Editing a nanobody against a DUF1292 domain-containing protein

The starting design is a 112-residue nanobody modelled against a DUF1292 domain-containing protein from Bacteroidia. The structures and binding changes described here are a computational model's predictions, not observations.

Target sequence: MEEHTDYKEFERPDGKMVRVVFELYRYEILFYYFEFKHDANSNWQSLSNKDDNGFFSYKVIDRHGNEKVESVLFPTNEELSEALEEINKRYNIISM

Starting nanobody: EVQLVESGGGLVQAGGSLRLSCVASGIDISSDQMAWYRQPPGNERDWVATIFKDRTRYADSVKGRFTVSRDNAKNTLYLQMNSLEPEDTATYYCWDFSNFIWGQGTLVTVSS

Folding the sequences together gives this model.
């Protein structure tokens, strides 16, 4: 199959994870998206809603059942550039 | 100084059409992945459509009715909305994946 996905992950200092998800076809990036997870035991969730400073706010339930608001920084421009470069190198043959 | 400004919203009857514009300034969006989102009253923002290069993708709820496009000479993103339904009522925002910025939004109200 020529269609598939690949990822580049980045860890935040507090243990949250973000990633750039690439949809690929015939060694070309079709689209990319951002995802996050709260910790290693969480599922990946979409980073589709954002404030002007690049943060995504979300709710978690603490061990006492109380809601807390958390935030996570979207991939930075530098991280996006790094992810794009790595995927291009992995899949695209530039100077063939 | 970097800014996205949406326009073209308004009141329209069900079955009608509108064309939204998103004008970028301070950045060149011609090679960026761009998207439209919408926020129905009292709800979270939902993804509507994405454009990257000359490729487009749509949410199932709008596929076949909405078309995203851009005019690179005008640094402008468009959303053509046809066969509008009351469920399309929302504030529509454009978003630039590379610069992580939103516009101020433009309100679309579809009356039955």
């Amino acid at each position: 199959m020529e269609e598939h996905t690949d990822y580049k992950e980045f860890e935040r200092p507090d243990g949250k994870m973000v990633r750039v998800v690439f949809e690929l076809y015939r060694y070309e990036i079709l689209f990319y998206y951002f995802e996050f997870k709260h910790d290693a035991n969480s599922n990946w969730q979409s980073l589709s809603n954002k404030d002007d400073n690049g943060f995504f706010s979300y709710k978690v339930i603490d061990r006492h059942g109380n809601e807390k608001v958390e935030s996570v920084l979207f991939p930075t421009n530098e991280e996006l550039s790094e992810a794009l470069e790595e995927i291009n190198k992995r899949y695209n043959i530039i100077s063939m | 100084e970097v800014q996205l400004v949406e326009s073209g919203g308004g009141l329209v009857q069900a079955g009608g059409s509108l064309r939204l514009s998103c004008v970028a300034s301070g950045i060149d969006i011609s090679s960026d992945q761009m998207a439209w989102y919408r926020q129905p009253p009292g709800n979270e923002r939902d993804w509507v459509a994405t454009i990257f290069k000359d490729r487009t993708r749509y949410a199932d709820s709008v596929k076949g009715r909405f078309t995203v496009s851009r005019d690179n000479a005008k640094n402008t993103l468009y959303l053509q909305m046809n066969s509008l339904e009351p469920e399309d009522t929302a504030t529509y925002y454009c978003w630039d994946f590379s610069n992580f910025i939103w516009g101020q939004g433009t309100l679309v109200t579809v009356s039955s």

Residues are numbered sequentially along each chain, not by an antibody scheme, and every edit is to the nanobody. Its CDR1 and CDR2 lie along a target strand: Q33, T50, F52, R55 and R57 together cover target I29 to Y32, and the two arginines form salt bridges with target E28 and E23. In CDR3, W95, F97 and F100 gather around target F34, while framework W102 meets target K50. This design is the first running best.

1. Q: What does F52->K/R55->F do? A: Predicted affinity decreases, and the model cannot place the variant reliably. F52 lies against target I29, F31 and Y32, while R55 pairs with target E28 and hydrogen-bonds to the strand's backbone. Phenylalanine can make neither polar link, though either edit could be responsible.

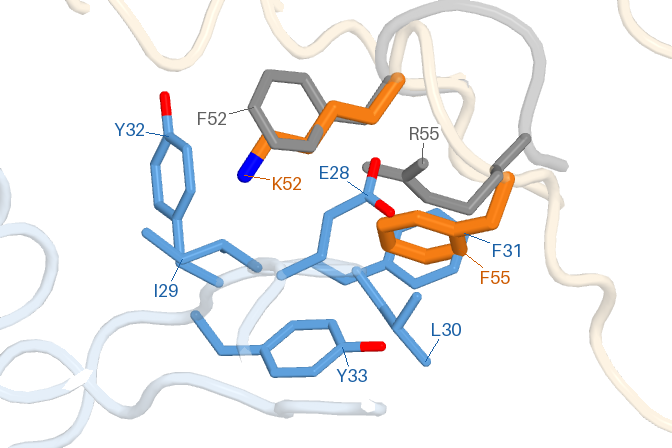
F52->K/R55->F overlaid on the earlier pose by target E28 to Y33, with old side chains gray, new ones orange and target residues blue. In every panel, a dashed line is a polar contact in that particular model; the discussion ignores those that don't recur across predictions.

2. Q: How does T56->L/R57->K fare? A: Computed binding goes down, with no dependable pose. T56 only grazes target F31, whereas R57 rests on that ring and pairs with target E23. Lysine keeps the charge but lacks arginine's flat, hydrogen-bonding tip, which may matter; the leucine's share is unknown.

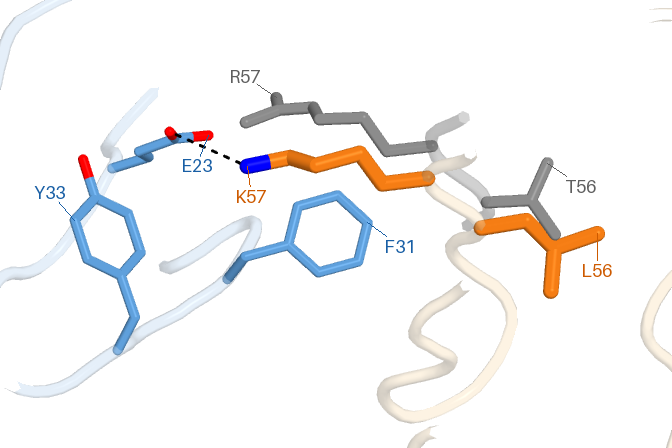
T56->L/R57->K beside target E23, F31 and Y33.

3. Q: What follows from Q33->V/R55->I? A: The pair is predicted to weaken binding and leaves the pose uncertain. Both original side chains hydrogen-bond to the target backbone, Q33 at Y32 and R55 at I29 and L30. Branched hydrocarbons cannot supply those bonds or the salt bridge to target E28.

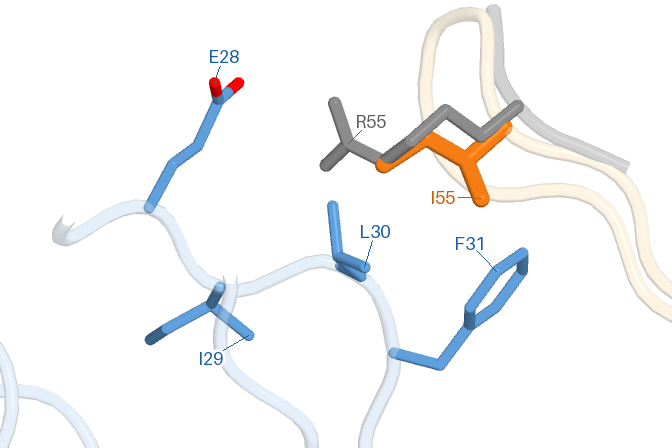
R55->I overlaid on the earlier pose by target E28 to F31.

4. Q: And R57->V alone? A: Predicted affinity decreases, and no trustworthy pose emerges. This single edit shows that position 57 matters, probably because short, neutral valine can neither pair with target E23 nor cover target F31 as arginine does.

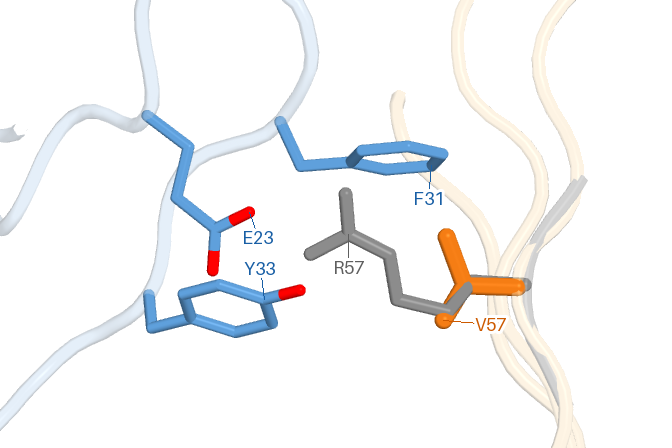
R57->V overlaid on the earlier pose by target E23, F31 and Y33.

5. Q: What about T56->N/F100->Q? A: Computed binding goes down, and the placement is unreliable. T56 has little contact to lose, but F100 sits against target F34, F74, P75 and T76. Polar glutamine may suit that largely nonpolar patch poorly, although the edits are not separated.

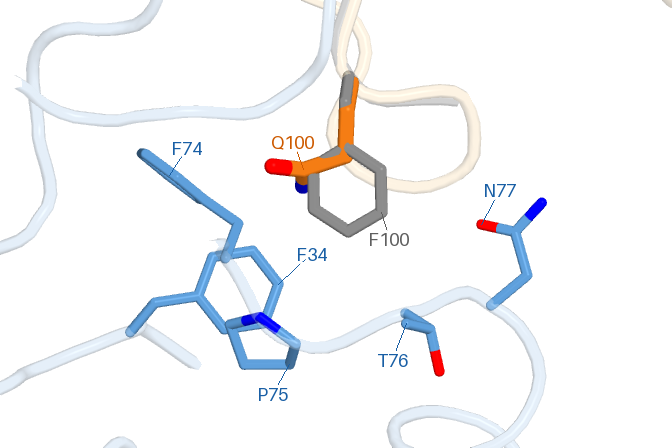
F100->Q overlaid on the earlier pose by target F34 and F74 to N77.

6. Q: How does Q33->L/K53->Y compare? A: It is predicted to weaken binding, without a settled pose. Leucine is close to glutamine in size but cannot make its hydrogen bond to the backbone of target Y32. K53 has no lasting target contact, so the contacts say little about the tyrosine.

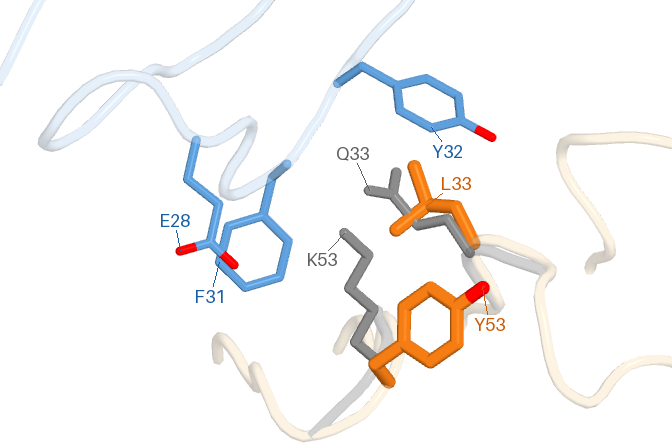
Q33->L/K53->Y overlaid on the earlier pose by target E28, F31 and Y32.

7. Q: What happens with R57->Q/F100->L? A: Predicted affinity decreases, and the model is unsure where the nanobody sits. Glutamine lacks the charge that pairs with target E23, while leucine offers a smaller nonpolar group to the patch around target F34. Given step 4, losing R57 could be explanation enough.

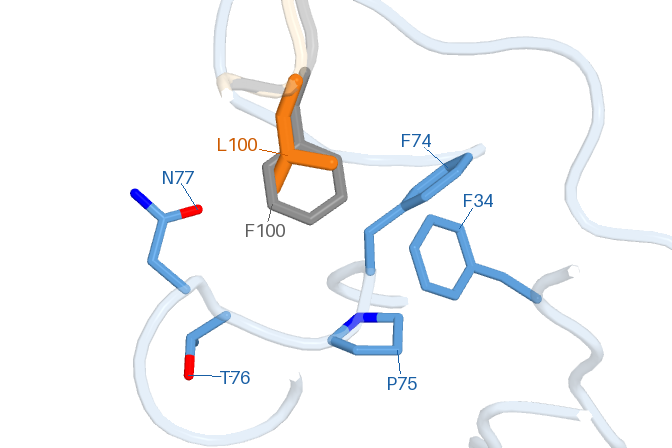
F100->L overlaid on the earlier pose by target F34 and F74 to N77.

8. Q: What does T56->Q do? A: Computed binding stays about the same. Like threonine, glutamine just brushes target F31, suggesting a peripheral position. Nanobody F100 picks up a contact with target N77, but the starting design remains the running best.

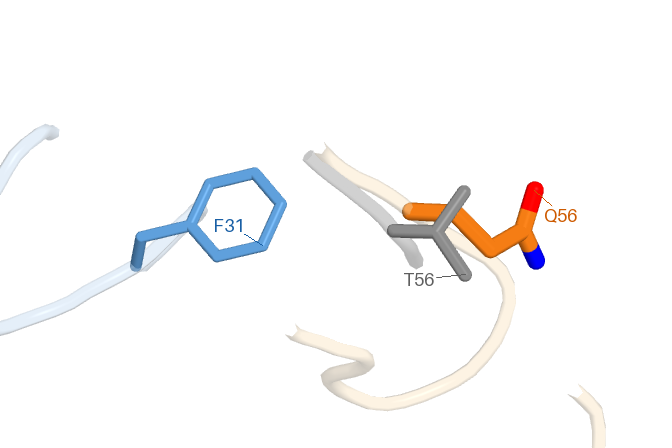
T56->Q beside target F31.

9. Q: How about F52->Y/R57->L? A: Computed binding goes down, with the pose in doubt. Tyrosine adds a hydroxyl to the ring that meets target I29, F31 and Y32, and leucine removes the charge facing target E23. The latter fits the other R57 replacements, but the tyrosine may also contribute.

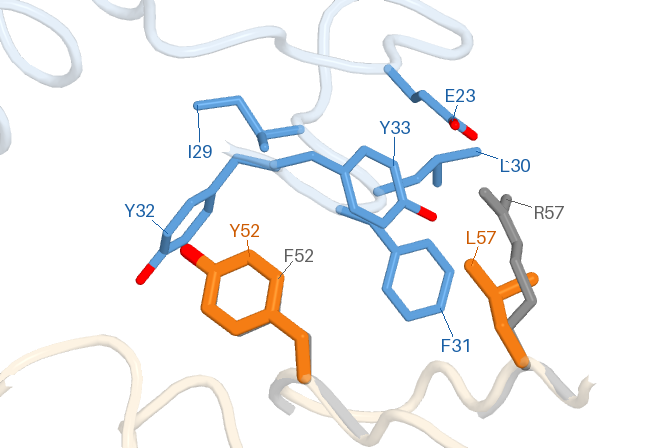
F52->Y/R57->L overlaid on the earlier pose by target E23 and I29 to Y33.

10. Q: What comes of S98->G/F100->G? A: Predicted affinity increases, and both edits join the running best. Position 98 still only skims target Y32, N77 and L80. Position 100 gives up its packing on target F34 and F74 to T76, merely grazing N77, while framework R45 gains a salt bridge with target D52. Glycines may let CDR3 settle differently; the contacts at the edited sites do not explain the gain.

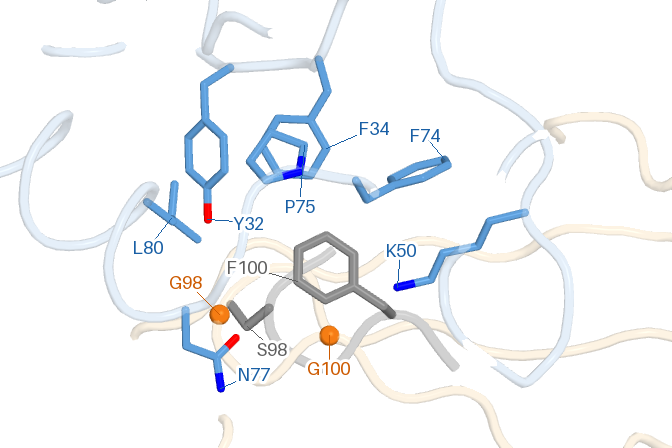
S98->G/F100->G among target Y32, F34, K50, F74, P75, N77 and L80.

11. Q: What is the effect of F97->V? A: Computed binding goes down sharply, and no reliable pose remains. F97 nestles against the rings of target Y32 and F34. Valine is also hydrophobic, so its smaller size or lack of a ring is the likely problem.

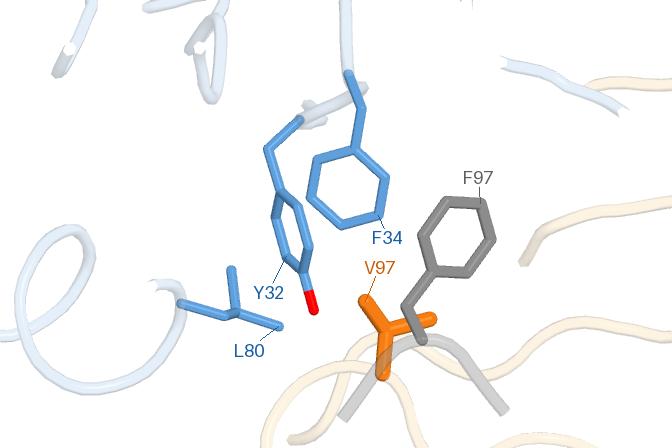
F97->V beside target Y32, F34 and L80.

12. Q: And R57->V/W95->M? A: The pair is predicted to weaken binding greatly, leaving the placement unresolved. Valine again removes the partner of target E23, and methionine replaces the broad ring lying against target K50. Since R57->V is already unfavorable in step 4, the methionine's cost is unclear.

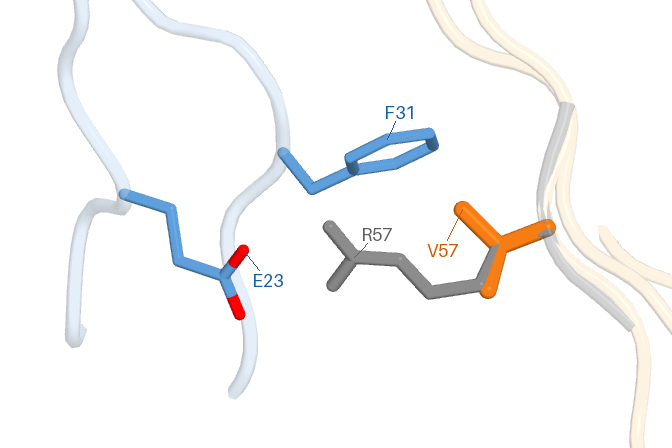
R57->V overlaid on the earlier pose by target E23 and F31.

13. Q: What does G100->L do? A: It is predicted to strengthen binding and enters the running best. Where glycine hardly reaches target N77, leucine contacts target F34, T76, N77 and L80, and its backbone hydrogen-bonds to target K50. Nanobody Q33 also gains contact with target F31, though the salt bridge from R45 disappears. Leucine probably refills the nonpolar patch. Unlike in step 7, it is accompanied by R57 and G98.

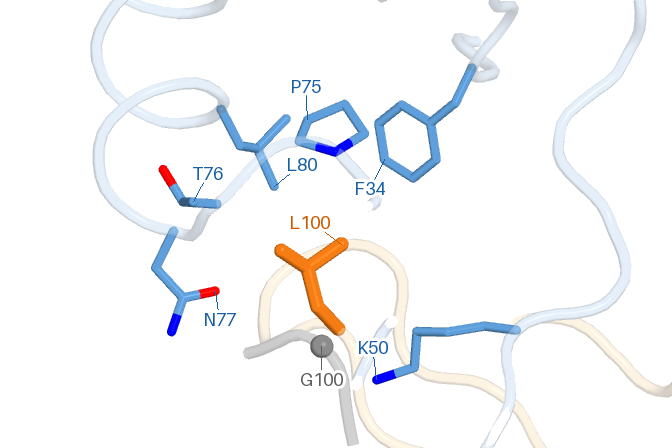
G100->L among target F34, K50, P75 to N77 and L80.

14. Q: How does F52->R/N99->H fare? A: Predicted affinity increases substantially, and both edits pass into the running best. F52 lies across target I29 to Y32; arginine keeps the contacts with I29 and F31 and adds a hydrogen bond to the I29 backbone. Position 99 only brushes target N77 either way, and nanobody R45 gains a hydrogen bond to target N49. Arginine's mix of packing and polar bonding is a plausible cause, but it is not tested alone.

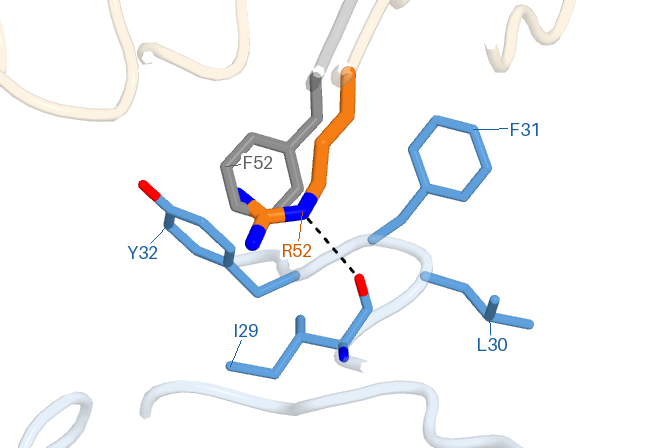
F52->R beside target I29 to Y32.

15. Q: What follows from R52->L/H99->N? A: Computed binding goes down steeply. Leucine still sits against target I29 and F31 but loses the backbone hydrogen bond, and nanobody R45 stops packing against target N49. Position 99 remains marginal, at target N77. This suggests that packing alone serves position 52 less well, although the histidine is removed too.

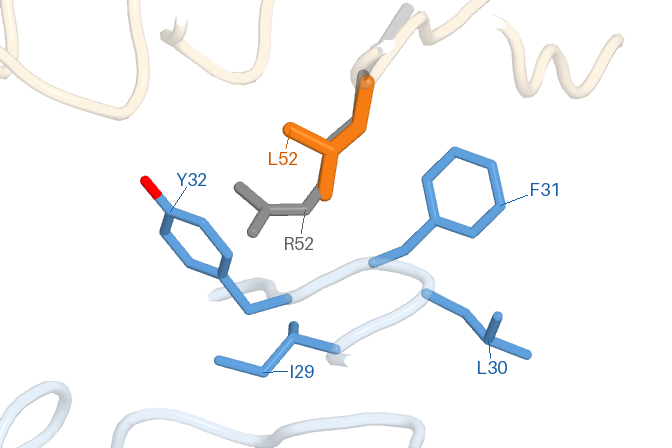
R52->L beside target I29 to Y32.

16. Q: What about R55->N/H99->F? A: Predicted affinity decreases by a wide margin, with no credible pose. R55 pairs with target E28 and stretches over target L30 and F31, roles that short, neutral asparagine is unlikely to fill. H99 has only a glancing contact with target N77, yet an effect of phenylalanine cannot be excluded.

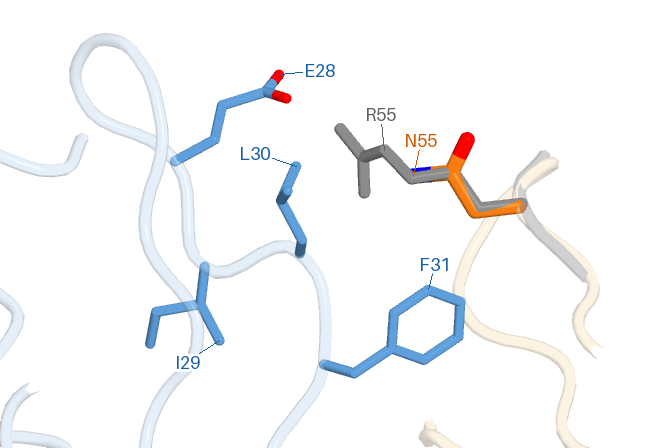
R55->N overlaid on the earlier pose by target E28 to F31.

17. Q: What does Q33->W do? A: This edit is predicted to weaken binding severely, and the pose becomes uncertain. Q33 fits against target F31 and Y32 and hydrogen-bonds to the Y32 backbone. Tryptophan may be too bulky and, like the valine and leucine tried here, lacks glutamine's amide.

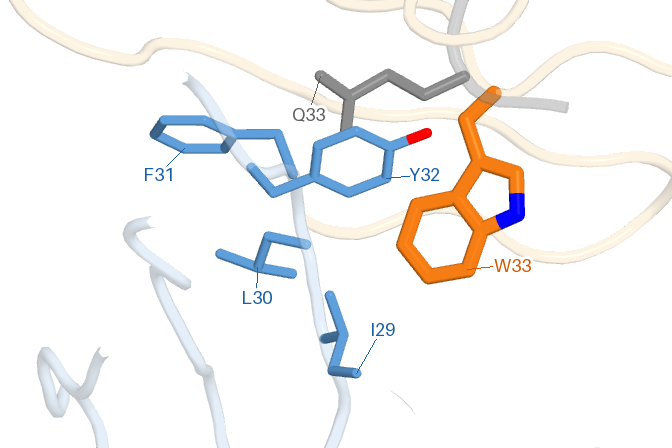
Q33->W beside target I29 to Y32.

The overall best is the design from step 14, which carries F52->R/S98->G/N99->H/F100->L. Its predicted affinity is far above that of the start, and the model is confident of its interface.

Final nanobody: EVQLVESGGGLVQAGGSLRLSCVASGIDISSDQMAWYRQPPGNERDWVATIRKDRTRYADSVKGRFTVSRDNAKNTLYLQMNSLEPEDTATYYCWDFGHLIWGQGTLVTVSS

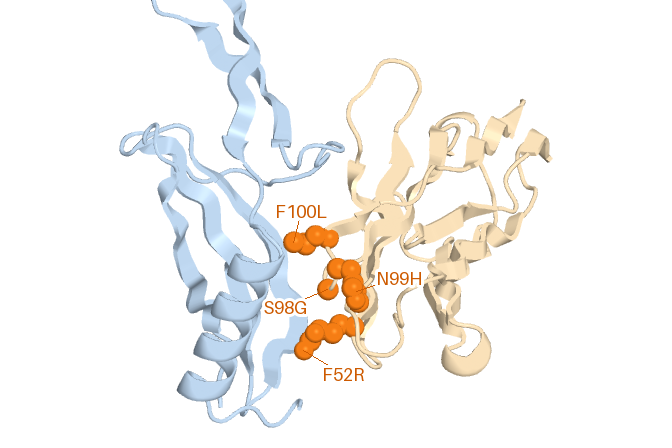
The final complex, with the target pale blue, the nanobody pale orange and side chains that differ from the start as orange spheres.

Along the target strand, the predictions favor long side chains that both pack and make polar links. Nanobody R55 and R57 pair with target E28 and E23, R52 and Q33 bond to the backbone of target I29 and Y32, and all four join nanobody T50 around target F31.

Around target F34, they favor nonpolar packing: an aromatic F97 and, with G98 in the loop, a leucine at 100. Nanobody W95, W102 and R45 complete the modelled interface at the target loop bearing N49 and K50, though none is tested alone. Position 56 accepts glutamine, and the separate contributions of G98 and H99 are unknown.

The predictions argue against shrinking F97, putting a bulky or purely hydrophobic residue at 33, or replacing the arginines at 52, 55 and 57. The evidence for R52 and R55 comes only from paired edits.